# Side-chain chemistry of a minibinder for an archaeal DUF424 protein

The site on this archaeal DUF424 domain-containing protein poses a problem of mixed chemistry. Aromatic and aliphatic side chains lie among charged residues and exposed backbone, so a binder must cover nonpolar surface without leaving polar groups unpartnered. All structures and outcomes here come from prediction, not measurement.

Target sequence: MRVNMITLRMHTSGSEVLLAAADKDLLDMKFSEGRMRLEVYREFYEGEDASEELLLNRLSMCSSANLVGREVIALAVKHNYIDEDCIIMIGGVPHAQLAKM

Starting binder, 80 residues: MKVSLTFYDEDYGTEVTVTAEKDGDEYTIIIEEDGEVVDEFTESSLYDALNHALQSMILNHGYVNPFAQAEIILEYKKEL

Backbone model:
Amino acid sequence: MRVNMITLRMHTSGSEVLLAAADKDLLDMKFSEGRMRLEVYREFYEGEDASEELLLNRLSMCSSANLVGREVIALAVKHNYIDEDCIIMIGGVPHAQLAKM
Amino acid sequence: MKVSLTFYDEDYGTEVTVTAEKDGDEYTIIIEEDGEVVDEFTESSLYDALNHALQSMILNHGYVNPFAQAEIILEYKKEL
Repeated sequence: MRVNMITLRMHTSGSEVLLAAADKDLLDMKFSEGRMRLEVYREFYEGEDASEELLLNRLSMCSSANLVGREVIALAVKHNYIDEDCIIMIGGVPHAQLAKM
Repeated sequence: MKVSLTFYDEDYGTEVTVTAEKDGDEYTIIIEEDGEVVDEFTESSLYDALNHALQSMILNHGYVNPFAQAEIILEYKKEL
């Protein structure tokens, strides 16, 4: 596949770094399930096109993360950055957030 | 130490307040929606408290504005 399916952006404040990562095809979309809603704001999630290698590098560097989409979440689980039990499904879309110390 | 942040969700017309208090080695989080406590829990680390709070905001409020959630993470790590 010649086009990366993941986008990511780093949000920084002082020494804190938050990774925002999403499957690219979800950008600007809204999902809902009961009272839960998820909006994949382009201005929050869109940044660099990411390979698996880049995503994992940024996950290792961040102090917190906000992850949306099957591709992003699958990689984060596979490499033990998040547990499956912290994944919230909203309208069929997996979402996970984490804070690292 | 105590930190409170309040957000207003114009789409749903709700006000959400997240309060964190460190007392010794414990962190207590209280989440309120329109003045009513919708979740309260205590964790033994800031890491666990923040992760629990982020999940609760989605599950109990349906509020997933990522900028507000990022502010919670960054401010609480700074102050606590």

Each round alters the baseline, the best binder so far, and is judged against it. Changes carry forward only where stated.

## 1. L74F

L74F, in helix 2, is computed to be favorable and enters the baseline. Leucine rests against target S13 and E16, while phenylalanine also reaches H11 and L18, suggesting that the broader ring covers these strands better. Binder G62 also gains a backbone hydrogen bond to target R37.

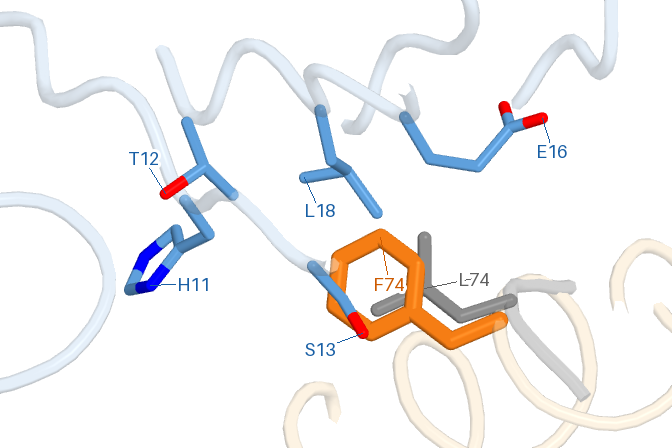
L74F, with the old side chain gray, the new one orange, and target H11, T12, S13, E16 and L18 blue. These views use one predicted model apiece and draw its polar contacts as dashes; some don't hold up in repeat predictions, and the text doesn't count them.

## 2. L50I

In helix 1, L50I is predicted to be tolerated, without benefit. Leucine lies against target A99, which isoleucine only grazes, so a close fit here seems dispensable.

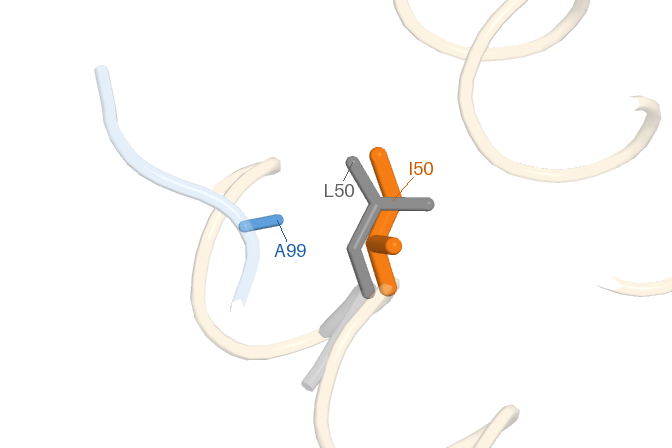
L50I beside target A99.

## 3. Y12D + F67I

Y12D + F67I is predicted to be damaging. Loop residue 12 trades packing against target R35 and R37, and a hydrogen bond to the R35 backbone, for a salt bridge with R37. In helix 2, isoleucine keeps target F44 but loses Y41 and E43. The removal of either ring could be responsible.

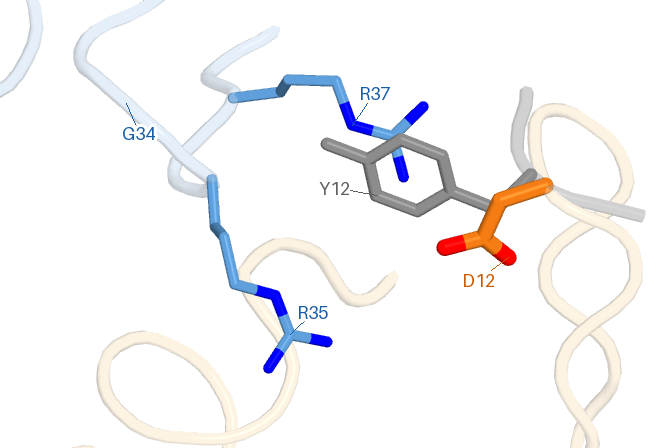
Y12D near target G34, R35 and R37.

## 4. G62W

The loop change G62W is computed to be unfavorable. Glycine's backbone pairing with target R37 is lost, although other hydrogen bonding to R37 persists, and binder E33 loses its salt bridge to target R35. A bulky residue may distort the loop.

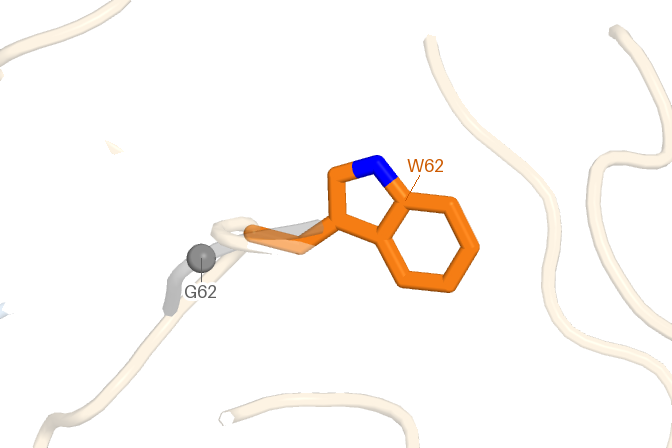
G62W, with the old binder overlaid on the new pose.

## 5. G62E

G62E is predicted to be damaging. Glutamate gives up the backbone hydrogen bonding to target R37 and finds no lasting partner. Since both an aromatic and an acidic replacement fare worse, the loop probably relies on glycine's conformational freedom.

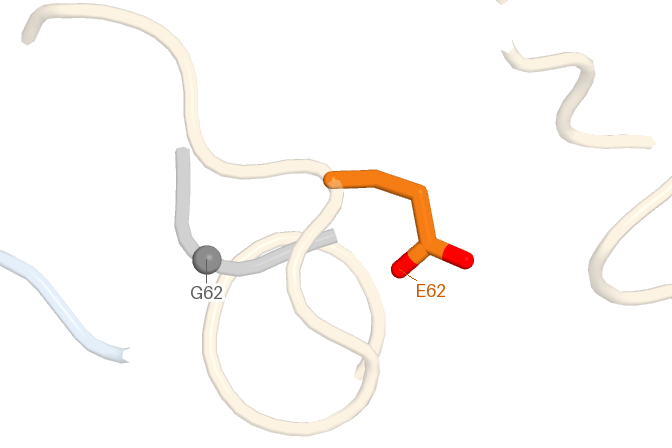
G62E, with the old binder superimposed on the new pose.

## 6. N65D + F74H

Together, N65D + F74H are computed to be unfavorable. Loop residue 65 loses a faint contact with target Y41, and histidine at 74 retains only target S13, releasing H11, E16 and L18. Reduced coverage of the strands is a plausible cause, but the aspartate may contribute.

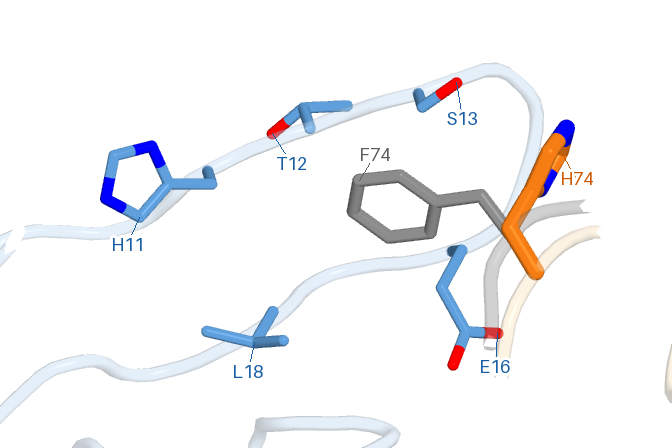
F74H with target H11, T12, S13, E16 and L18.

## 7. E33V + Y63I

E33V + Y63I is computed to be neutral. Strand 3 loses its salt bridge to target R35, and loop residue 63 its marginal contact with target R37. Binder D9 and Y12 also lose contacts with R37, while binder V64 gains packing against target M36 and I90, perhaps in compensation.

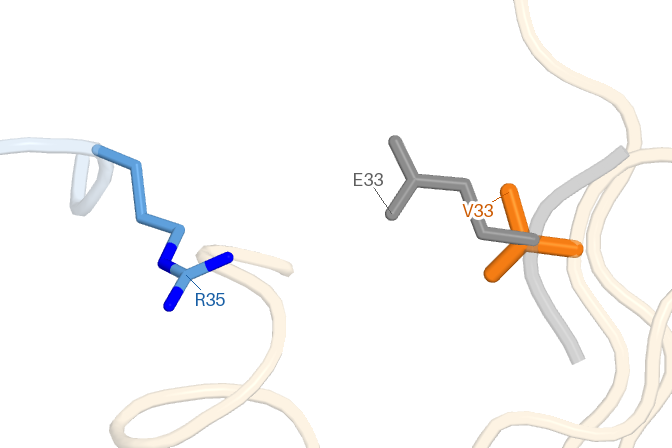
E33V beside target R35.

## 8. N51L + K77D

N51L + K77D is predicted to be severely damaging, and the variant cannot be placed reliably on the target. In the baseline, N51 of helix 1 hydrogen-bonds to the backbone of target A99. K77 of helix 2 forms a salt bridge with target E16 and hydrogen-bonds to the backbone of target S63 and K100. A leucine side chain cannot hydrogen-bond, and aspartate would bring like charge toward E16, so either change could account for the loss.

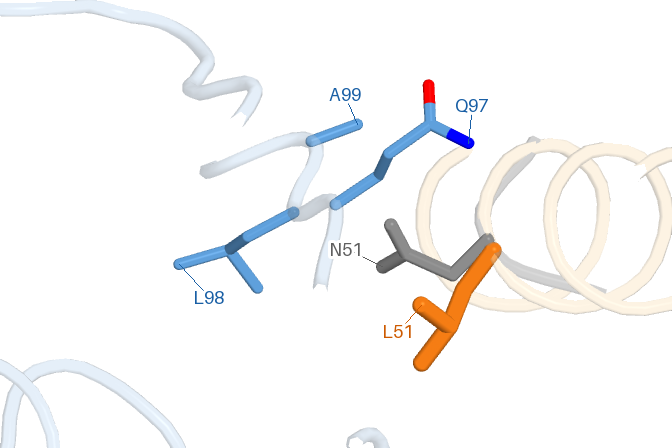
N51L overlaid on the earlier design's pose, with target Q97, L98 and A99.

## 9. Q69T

Q69T, in helix 2, is predicted to be tolerated, ranking about level with the baseline. Threonine gives up glutamine's packing against target Q97 but keeps a hydrogen bond to it, so a shorter polar side chain appears sufficient.

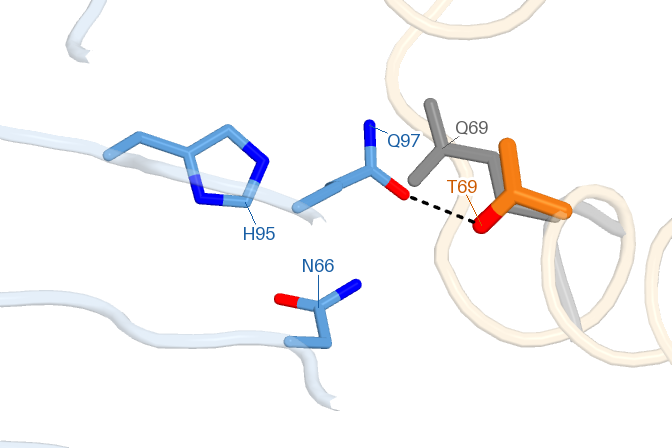
Q69T among target N66, H95 and Q97.

## 10. A53L

The helix 1 change A53L is computed to be neutral. Neither side chain engages the target consistently, which probably explains why the added bulk brings no gain.

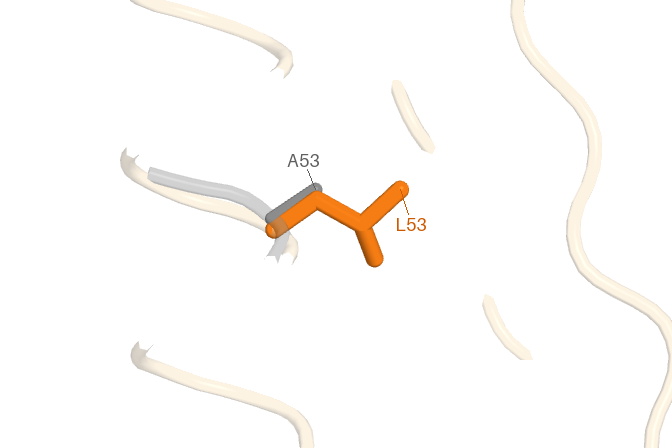
A53L, with no target residue near enough to be drawn.

## 11. Y63F + F67R

Y63F + F67R is computed to be strongly unfavorable. Residue 63 no longer brushes target R37. Arginine at 67 stays on target F44 and forms a salt bridge with E43, but leaves Y41. Binder D9 and G62 also lose their bonds to target R37. The new charge pair apparently cannot offset these losses, though neither change is tested alone.

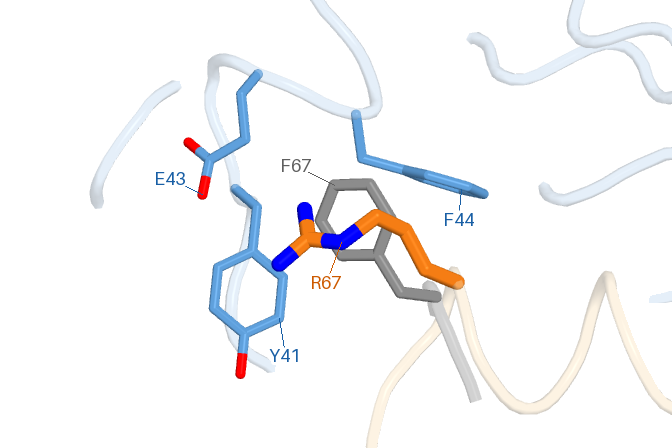
F67R with target Y41, E43 and F44.

## 12. F67Y

F67Y is predicted to be tolerated, with no clear gain. Tyrosine loses contact with target E43 but stays against Y41 and F44, adding a hydrogen bond to the F44 backbone. Its six-membered ring seems to preserve the packing that matters.

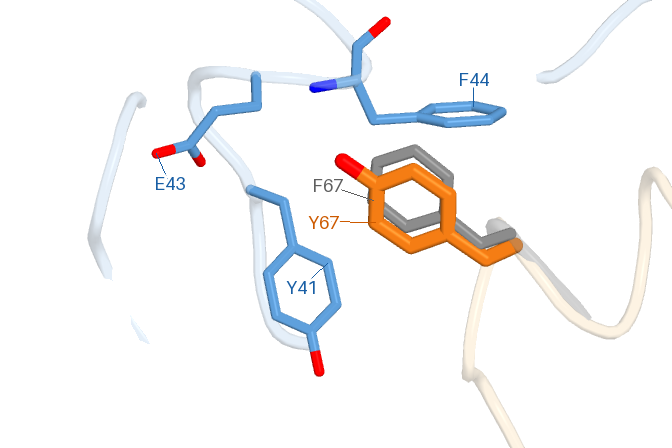
F67Y beside target Y41, E43 and F44.

## 13. N65F

N65F, in the loop before helix 2, is predicted to be highly damaging. Asparagine only skims target Y41 and phenylalanine has no stable partner, so direct contacts do not explain the result. Nearby, binder G62 loses its backbone pairing with target R37, and binder P66 leaves target Y45. Asparagine may help shape the turn into the helix.

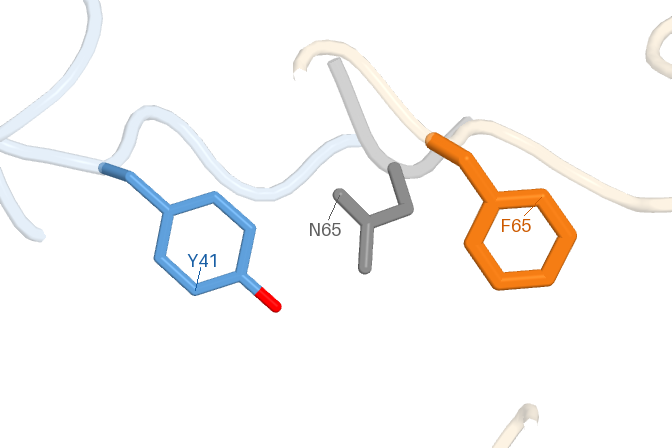
N65F near target Y41.

## 14. F67H

F67H is computed to be unfavorable. Histidine keeps target F44 but loses Y41 and E43. Comparison with tyrosine suggests that this smaller, more polar ring cannot span the target's aromatic pair.

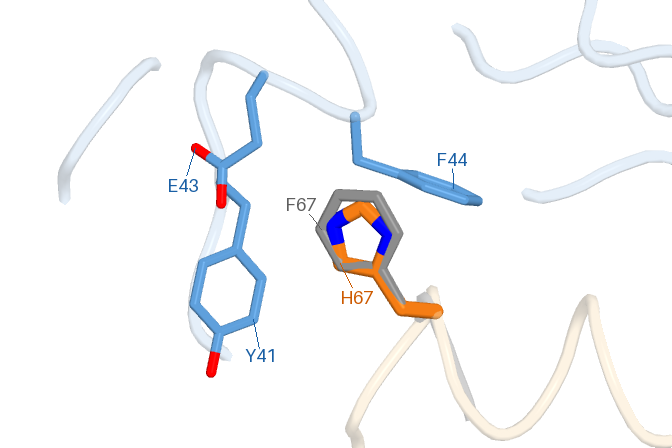
F67H alongside target Y41, E43 and F44.

## 15. Y47A + H61L

Y47A + H61L, both in helix 1, is predicted to be strongly advantageous, and the pair joins the baseline. Tyrosine lies across target A99, K100 and M101, whereas alanine meets only M101. Leucine at 61 keeps a backbone hydrogen bond to target R35 but loses histidine's side-chain bond. Binder D11 also no longer sits near the like-charged target E39. That relief occurs in neutral rounds too, so the contacts do not explain the large gain, and neither change can be credited alone.

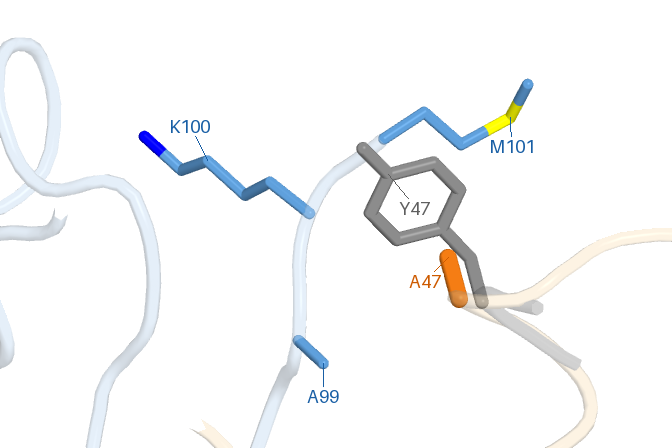
Y47A with target A99, K100 and M101.

## 16. V64N

The loop change V64N is computed to be favorable and is kept. Valine's packing against target R37 and L38 gives way to hydrogen bonds with the R37 backbone and target H95. Satisfying these polar groups appears to outweigh both that packing and the hydrogen bonds lost from binder Y12 to target R35 and from binder Q69 to target Q97.

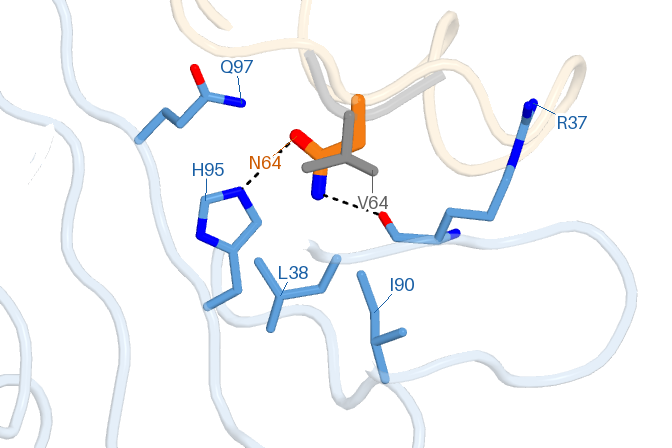
V64N among target R37, L38, I90, H95 and Q97.

## The final design and what the target favors

The best design carries Y47A + H61L + V64N + L74F. It is predicted to bind far better than the start, with a confidently modelled interface.

Final sequence: MKVSLTFYDEDYGTEVTVTAEKDGDEYTIIIEEDGEVVDEFTESSLADALNHALQSMILNLGYNNPFAQAEIIFEYKKEL

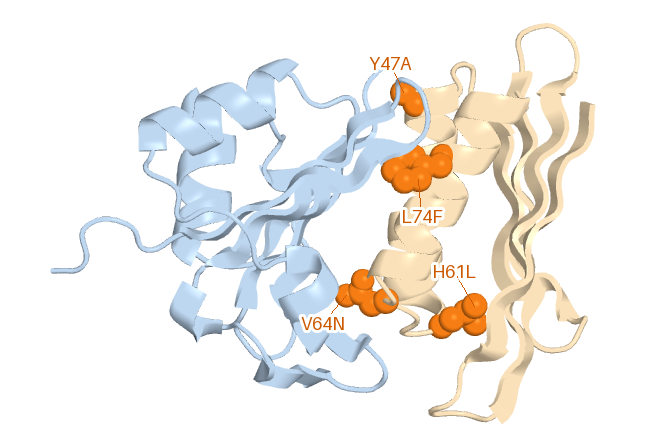
The final complex, with the target pale blue, the binder pale orange and the side chains that differ from the start as orange spheres.

The predictions favor nonpolar packing from both binder helices. In helix 1, L50, L54, I58 and L59 cover target A99, Q97, M36 and I88. In helix 2, P66, A70 and a phenylalanine or tyrosine at 67 meet the patch around target Y41 and F44, while phenylalanine at 74 spans the strands bearing target H11 and L18.

Among polar contacts, the models favor asparagine at binder position 64, between target R37 and H95, and glycine at 62 for backbone bonding to R37. They support keeping binder N51 against the target A99 backbone and binder K77 against target E16, although these are tested only together. Binder A47 and L61 are likewise favored as a pair.

The predictions argue against bulky or acidic residues at binder position 62, phenylalanine at 65 and histidine at 67. Paired changes that exchange aromatic packing for a salt bridge also fare poorly.